Scientist: The target is an oxidoreductase from Mycobacteriaceae.

Target sequence: MEADATPESVPVEKLHSGDPITDCGQRYIVLESKALSDCVVLELESRVDHHLQVIEKSFPAGYQVDRAHHRIL

Starting nanobody: ELQLVESGGGLVQAGGSLTVSCAASGRSISDYSLGWSRQAPGKERELVAVIFGAGTIIYADTVKGRFTISRDNAKNTLYLQMNSLKPEDTAMYYCAAELFGEDVEEYWGQGTQVTVSG

Predicted structure:
């Protein structure tokens, strides 16, 4: 159905609100990000087993996630 | 399967207000992230506002303080209240819905024209 480009690997410091990302096979939407001196704290919208939830994850500076190239909101 | 139909566009004087609506059918919108984008002739489509499934709202800087997005899940409808309209707000306004999780889905409406004179 949808053909698409390879997602780009980006460091968590470059994420913006609204960015669709995949980390360890899980899809999230970045809701907010907060950079601290040695990490980035992300508030993420998660949909697991069709259950919508908001979670918070902390990542070391430089940690790479895949950001989707799909046209989304 | 989800279908989106915008309405409420029209001609309005600069400084005026207008509400555009997006009626959804086929499925409930309650599970979707929903938003409005706009496109003026010869320009790229740009995000105006989004309300994510969890309720977080993001506005483009150019509309902050003037536009308000809301959803009414009972009526299966998304709204955009536009106040203090400017000629540069003139565009075709599109409603969109997205799922980004176990499934990836994206739906767009056909658009409603907003023209701000003045």
């Amino acid at each position: 159905m949808e053909a698409d480009a390879t997602p780009e690997s980006v460091p968590v410091e470059k994420l913006h609100s609204g960015d669709p990302i995949t980390d360890c096979g899980q899809r999230y939407i970045v809701l907010e990000s907060k950079a601290l001196s040695d990490c980035v704290v992300l508030e993420l919208e998660s949909r697991v087993d069709h259950h919508l939830q908001v979670i918070e994850k902390s990542f070391p500076a430089g940690y790479q996630v895949d950001r989707a190239h799909h046209r989304i909101l | 399967e989800l279908q989106l139909v915008e309405s409420g566009g029209g001609l309005v004087q600069a400084g005026g207000s207008l509400t555009v609506s997006c009626a959804a059918s086929g499925r409930s919108i309650s599970d979707y992230s929903l938003g409005w984008s706009r496109q003026a002739p010869g320009k790229e489509r740009e995000l105006v506002a989004v309300i994510f499934g969890a309720g977080t709202i993001i506005y483009a800087d150019t509309v902050k303080g003037r536009f308000t997005i809301s959803r009414d899940n009972a009526k299966n409808t998304l709204y955009l209240q536009m106040n203090s309209l400017k000629p540069e707000d003139t565009a075709m306004y599109y409603c969109a819905a997205e799922l980004f999780g176990e499934d990836v889905e994206e739906y767009w409406g056909q658009g409603t024209q907003v023209t701000v004179s003045g």

All structures and outcomes here are computed predictions, plausible but not confirmed by measurement.

The first step changes the binder's Leu99 to Tyr, in CDR3. What happens?

Colleague: It is expected to help greatly, and this design becomes the parent, on which further substitutions build. Leucine rests against the target's Arg47. Tyrosine keeps that contact, reaches target His50, and hydrogen bonds to the backbone of target Asp49 and His50. The binder's Arg27 and Asp31 also engage His50. A ring with a polar tip probably suits a spot where backbone groups are available.

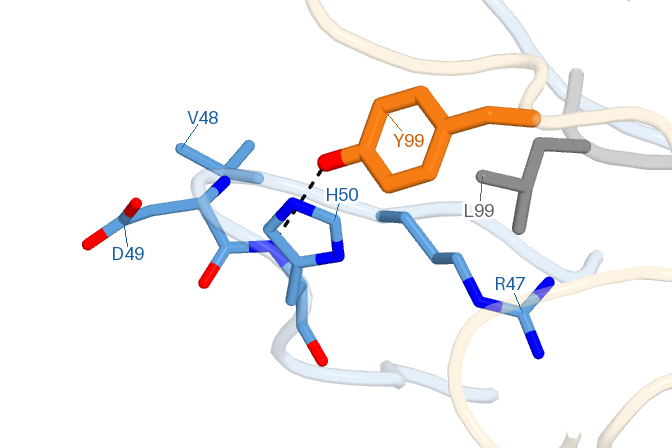
Leu99 to Tyr, with the old side chain gray, the new one orange, and target Arg47, Asp49 and His50 blue. In every panel, a dashed line is a polar contact in that particular model; only those that persist from model to model count as bonds in the text.

Scientist: What about Asp31 to Thr, in CDR1?

Colleague: This is expected to help, and it is carried forward. Both residues touch target His50 and make a backbone hydrogen bond to target Arg47, but threonine adds a hydrogen bond to His50. A small, uncharged polar side chain seems to fit here.

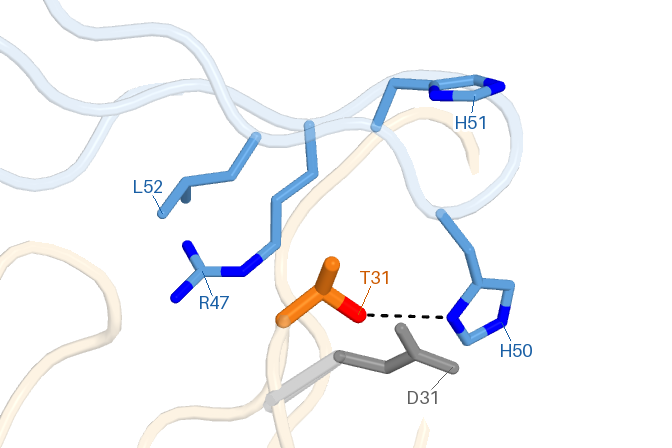
Asp31 to Thr beside target Arg47 and His50.

Scientist: And Asp103 to Tyr, in CDR3?

Colleague: Little change is expected, so the parent stays. Aspartate only grazes the target's Arg27, while tyrosine hydrogen bonds to target His50. That histidine already has several partners, so another may add little.

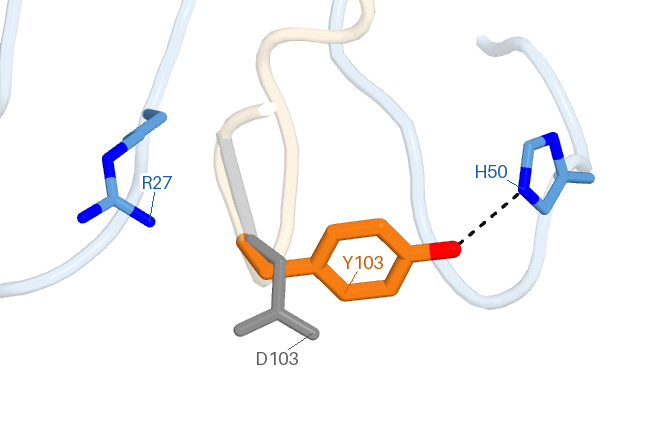
Asp103 to Tyr with target Arg27 and His50.

Scientist: Next door, how does Glu102 to Val fare?

Colleague: It is expected to hurt badly. Glutamate touches target Val48 and hydrogen bonds to the backbone of target Asp49, despite their like charges. Valine loses both interactions, keeping only a backbone bond to target Arg27, and the binder's Arg27 and Thr31 stop bonding to target His50. Those losses apparently outweigh any relief from charge repulsion.

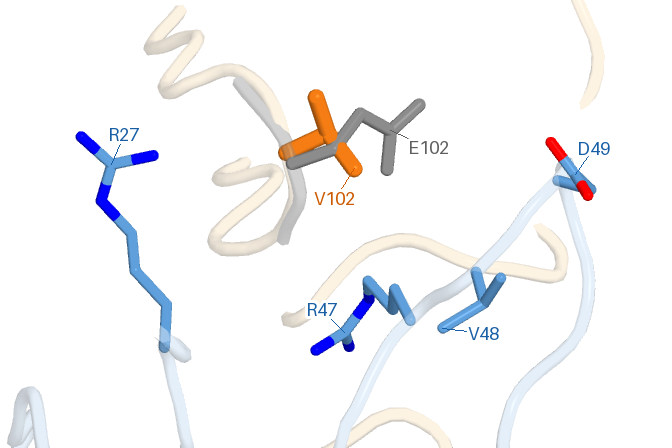
Glu102 to Val near target Arg27, Val48 and Asp49.

Scientist: What does Phe100 to Ser do, in the same loop?

Colleague: That substitution is expected to hurt a great deal. The phenylalanine ring lies against the target's Pro20, Arg27, Tyr28 and Ile29, whereas serine hardly reaches the surface. CDR1 also loses its hydrogen bonds to target His50. This patch probably needs a broad hydrophobic side chain to cover it.

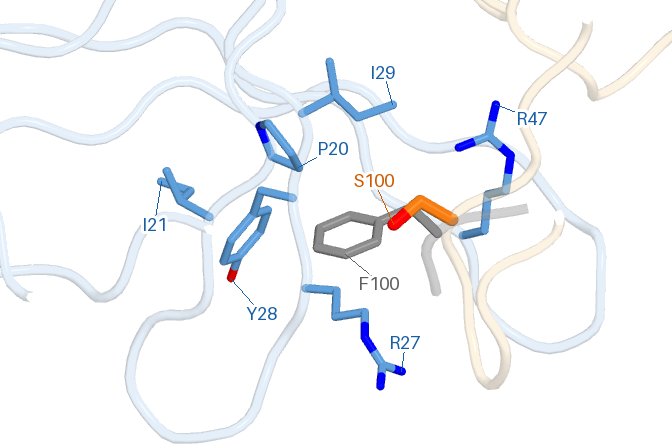
Phe100 to Ser with target Pro20, Arg27, Tyr28 and Ile29.

Scientist: And Glu102 to Met?

Colleague: Methionine is expected to hurt severely. It retains the backbone bond to target Arg27 and the contact with target Val48, but loses the bond to the target's Asp49 backbone. Binder Arg27 also stops bonding to target His50. Touching Val48 thus seems insufficient, which points to the carboxylate, a good hydrogen bond acceptor, as the useful part.

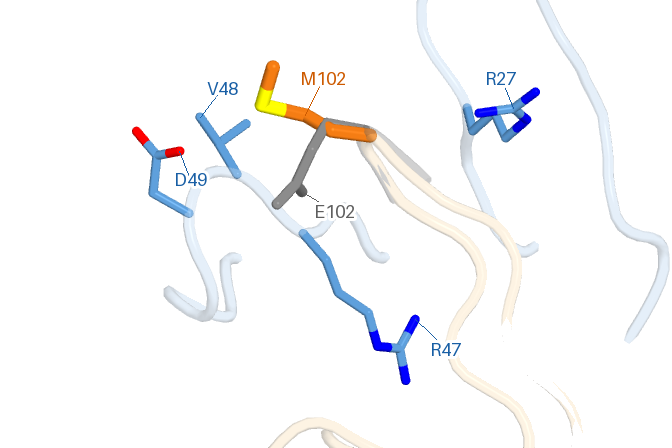
Glu102 to Met near target Arg27, Val48 and Asp49.

Scientist: What happens with Tyr99 to Leu, restoring the starting residue?

Colleague: Going back is expected to hurt greatly. Leucine touches only target Arg47, giving up the contact with target His50 and the bonds to the target backbone. The binder's Arg27 and Thr31 lose their bonds to His50 too, suggesting that tyrosine helps organize the residues around it.

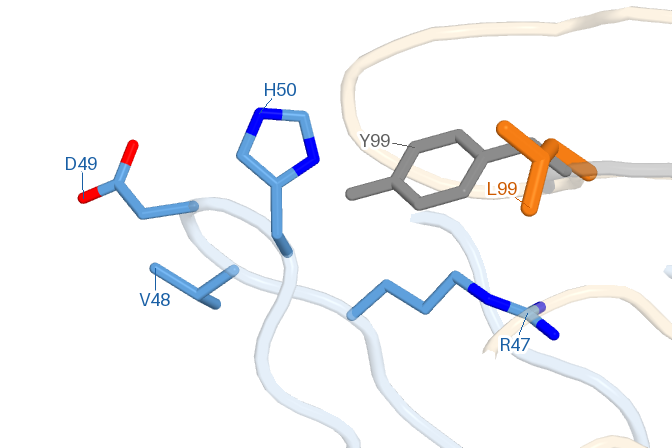
Tyr99 to Leu beside target Arg47, Asp49 and His50.

Scientist: How about changing the binder's own Arg27 to Thr, in CDR1?

Colleague: The expected effect is about neutral, and the parent keeps arginine. Arginine leans on target His50 and hydrogen bonds to it, while threonine has no lasting contact with the target. That interaction looks dispensable, so its loss alone probably doesn't explain the earlier setbacks.

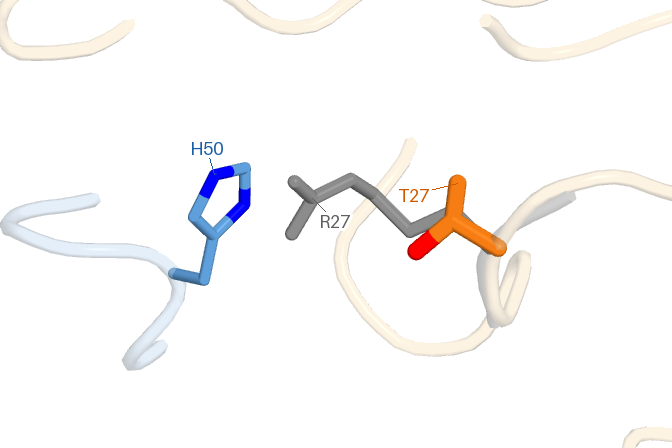
Binder Arg27 to Thr with target His50.

Scientist: And Tyr32 to Thr, also in CDR1?

Colleague: This step is expected to hurt badly. Tyrosine sits against target His50, but with threonine the binder cannot be placed reliably, so the new contacts are unknown. The ring may support the interface or the loop's shape, though that is conjecture.

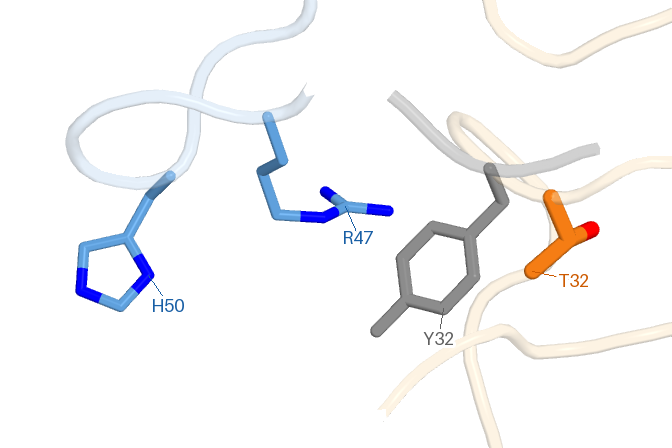
Tyr32 to Thr with target Arg47 and His50.

Scientist: What comes of Tyr99 to Trp?

Colleague: Tryptophan is expected to hurt a lot. It still touches target Arg47 and His50, but lacks tyrosine's bonds to the target backbone. Binder Thr31 gains contact with target Leu52, while CDR1's hydrogen bonds to His50 disappear. Taken with leucine, this suggests that the position needs tyrosine's hydroxyl and shape, beyond simple bulk.

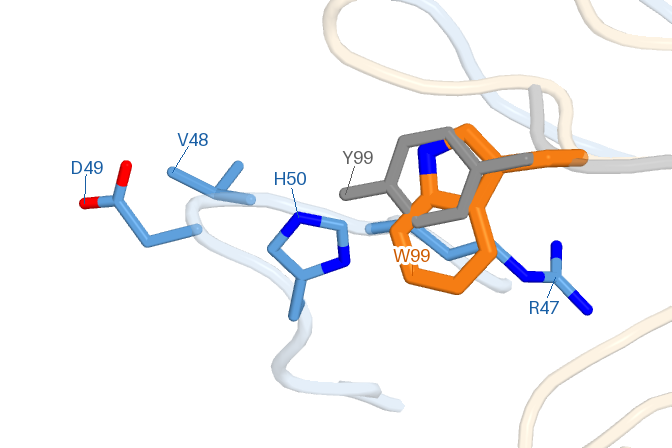
Tyr99 to Trp beside target Arg47, Asp49 and His50.

Scientist: In CDR2, what about Phe52 to Leu?

Colleague: No real difference is expected, and the parent stands. Phenylalanine covers target Gly18, Ile29 and Leu31, and leucine keeps the latter two. Contacts appear elsewhere, including binder Trp108 against target Leu73. A smaller hydrophobic residue seems adequate for this nonpolar patch.

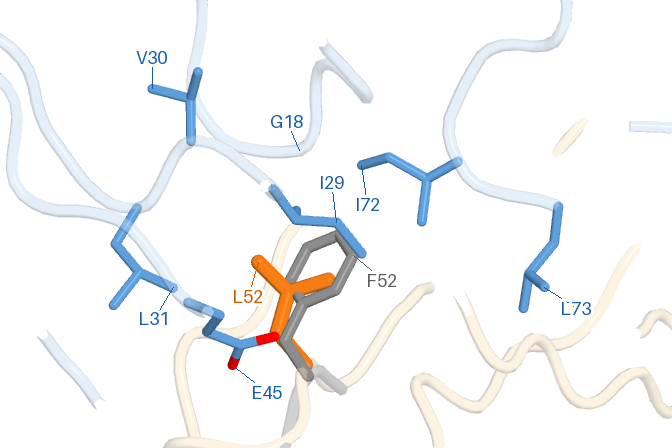
Phe52 to Leu with target Gly18, Ile29, Leu31 and Leu73.

Scientist: And Glu102 to Asp?

Colleague: Shortening the side chain is expected to help, and this becomes the parent. Aspartate keeps the contact with target Val48 and the bond to the target's Asp49 backbone, without the close approach of like charges. Its own backbone now bonds to the backbone of target Arg47 instead of to target Arg27. Binder Glu105 gains a bond to target His50, while binder Tyr99 loses its bond to Asp49. The likely benefit is keeping the acceptor with less repulsion.

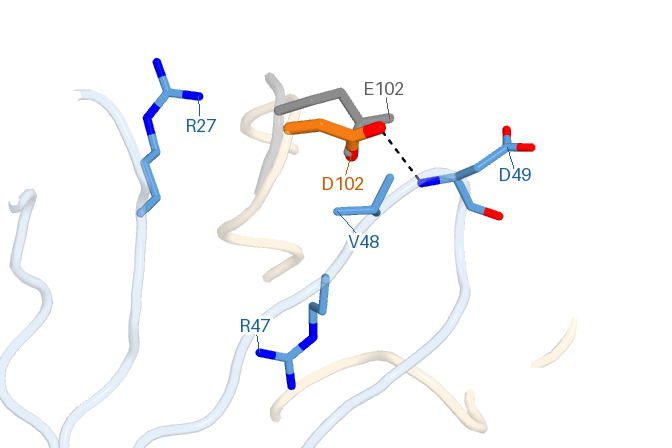
Glu102 to Asp near target Arg27, Arg47, Val48 and Asp49.

Scientist: What does Ala54 to Val do, in CDR2?

Colleague: It is expected to hurt greatly. Alanine touches target Glu45 and makes a backbone hydrogen bond to it. Valine keeps both and adds contacts with target Leu31, Leu52, Gln53 and Val54, yet binder Arg27 and Thr31 lose their bonds to target His50. The local contacts don't explain the result, though the branched side chain may nudge the binder out of position.

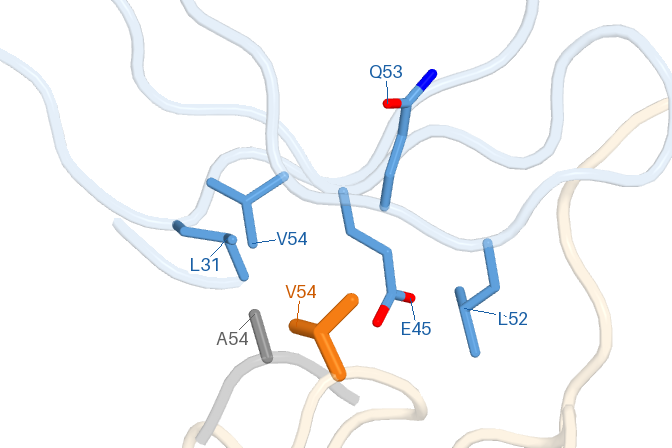
Ala54 to Val with target Leu31, Glu45, Leu52, Gln53 and Val54.

Scientist: Further along CDR2, how about Ile58 to Leu?

Colleague: That is expected neither to help nor to hurt, so isoleucine stays. Both isomers rest against target Ser17, and the position of the branch appears unimportant.

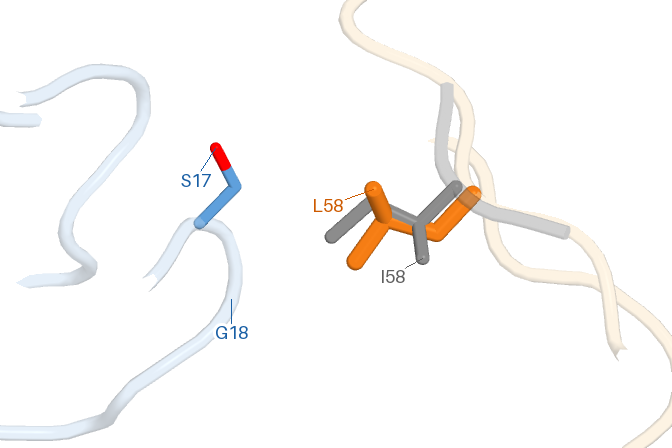
Ile58 to Leu beside target Ser17 and Gly18.

Scientist: And Phe100 to Tyr?

Colleague: The design is expected to do about as well as the parent, which is retained. Either ring covers target Pro20, Arg27, Tyr28 and Ile29, with tyrosine trading a contact with target His70 for one with Arg71. Given the serine result, the ring seems to matter, while the hydroxyl is merely tolerated.

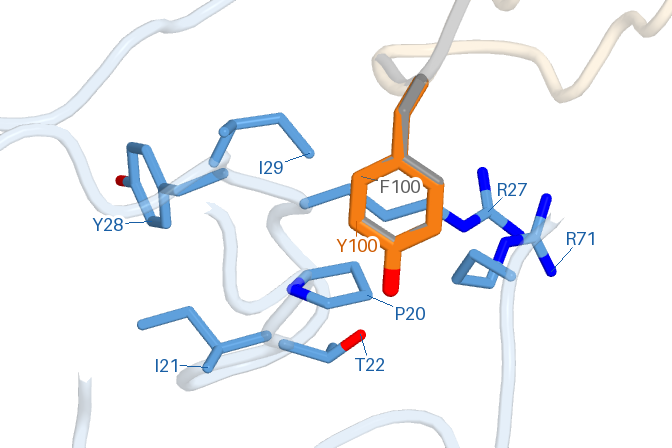
Phe100 to Tyr with target Pro20, Arg27, Tyr28, Ile29 and Arg71.

Scientist: Back in CDR1, what about Thr31 to Leu?

Colleague: Leucine is expected to hurt. It keeps the backbone bond to target Arg47 and touches target His50 and Leu52, but loses target His51 and cannot hydrogen bond through its side chain. Binder Arg27 and Tyr32 also leave His50. A larger, nonpolar residue probably disturbs this polar cluster.

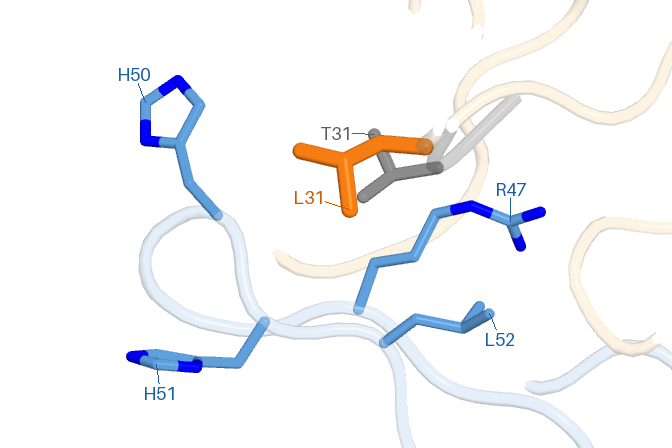
Thr31 to Leu beside target Arg47, His50, His51 and Leu52.

Scientist: And Thr31 to Asp, the starting residue?

Colleague: The reversal is expected to hurt as well. In this parent aspartate does hydrogen bond to target His50, so that bond alone cannot explain threonine's advantage. The contact with target His51 goes, binder Tyr32 and Glu105 lose His50, and binder Ser33 loses its bond to target Arg47, although binder Ser30 gains a backbone bond there. Threonine's shape and neutrality may suit its neighbours better.

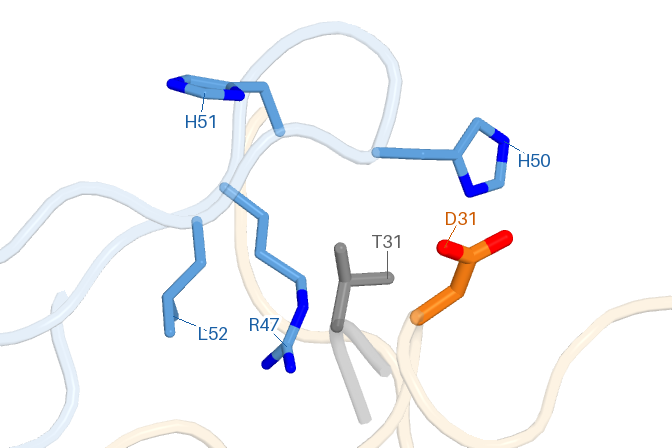
Thr31 to Asp beside target Arg47, His50 and His51.

Scientist: How does Phe52 to Leu fare now that the parent carries Asp102?

Colleague: Again the expected outcome is essentially unchanged, and phenylalanine remains. This time leucine reaches the same target residues as the ring, Gly18, Ile29 and Leu31, supporting the idea that hydrophobic cover here need not be aromatic.

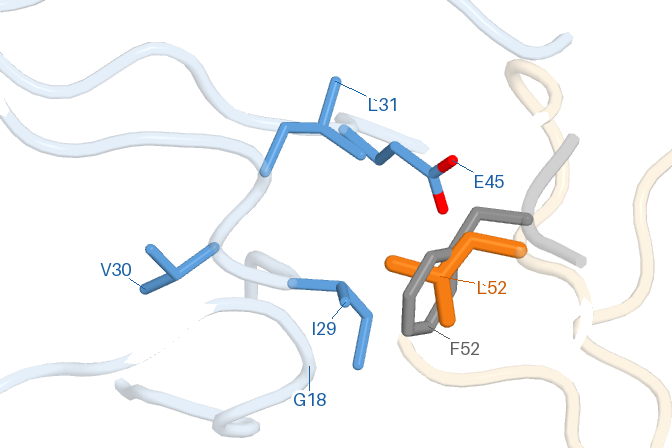
Phe52 to Leu near target Gly18, Ile29 and Leu31.

Scientist: What about Ser33 to Phe, in CDR1?

Colleague: This substitution is expected to hurt severely. Serine hydrogen bonds to target Arg47. Phenylalanine replaces that bond with contacts to target Ile29, Arg47 and His70, while binder Phe52 loses Ile29 and binder Arg27 loses its bond to target His50. CDR3 gains some contacts, but the ring probably crowds a space better suited to a small polar residue.

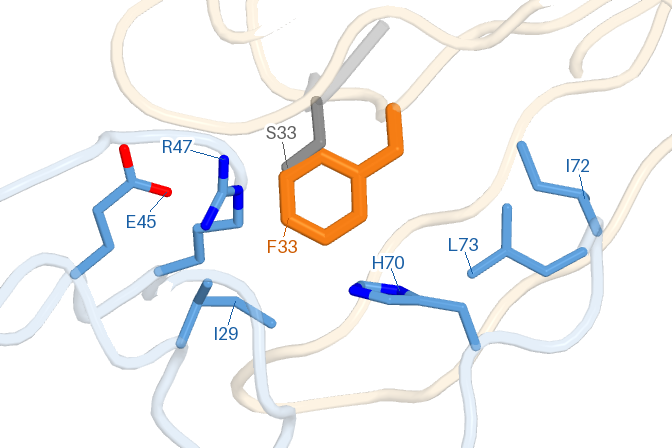
Ser33 to Phe with target Ile29, Arg47 and His70.

Scientist: Which design comes out best overall?

Colleague: The one carrying Leu99 to Tyr, Asp31 to Thr and Glu102 to Asp. Together they are expected to help greatly relative to the start, and the interface is predicted with confidence.

Its sequence: ELQLVESGGGLVQAGGSLTVSCAASGRSISTYSLGWSRQAPGKERELVAVIFGAGTIIYADTVKGRFTISRDNAKNTLYLQMNSLKPEDTAMYYCAAEYFGDDVEEYWGQGTQVTVSG

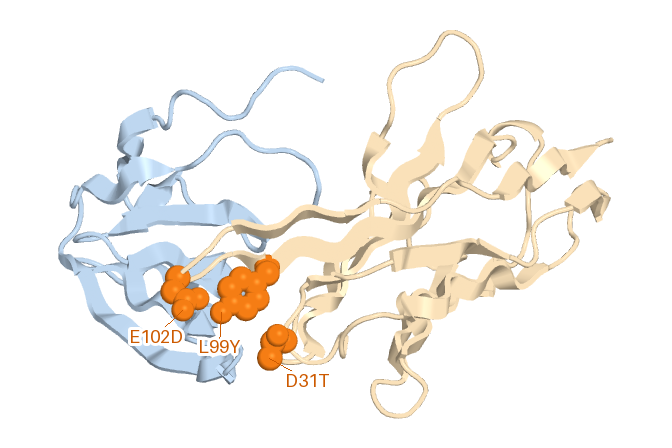
The whole final complex, with the target pale blue, the binder pale orange, and side chains that differ from the start as orange spheres.

Scientist: So what does this target want from a binder?

Colleague: The predictions favor well-fitted polar partners for the target's stretch from Arg47 to His51. On the binder, that means tyrosine at 99 to lie against His50 and bond to its backbone, a short carboxylate at 102 for the Asp49 backbone, and small, neutral threonine at 31, with Tyr32 and Ser33 preserved.

They also favor an aromatic ring at binder position 100, over target Pro20 and Arg27 to Ile29, and a hydrophobic residue at 52, over target Ile29 and Leu31. Binder positions 27, 58 and 103 tolerate the substitutions tried. The binder's Leu47, Val50, Ala96 and Glu98 meet the target's tail around Ile72 and Leu73, but their preferences are untested.

The predictions argue against nonpolar replacements at binder positions 31 and 102, leucine or tryptophan at 99, removing the rings at 32 and 100, and adding bulk at 33 or 54, where extra contacts come with a much poorer expected outcome.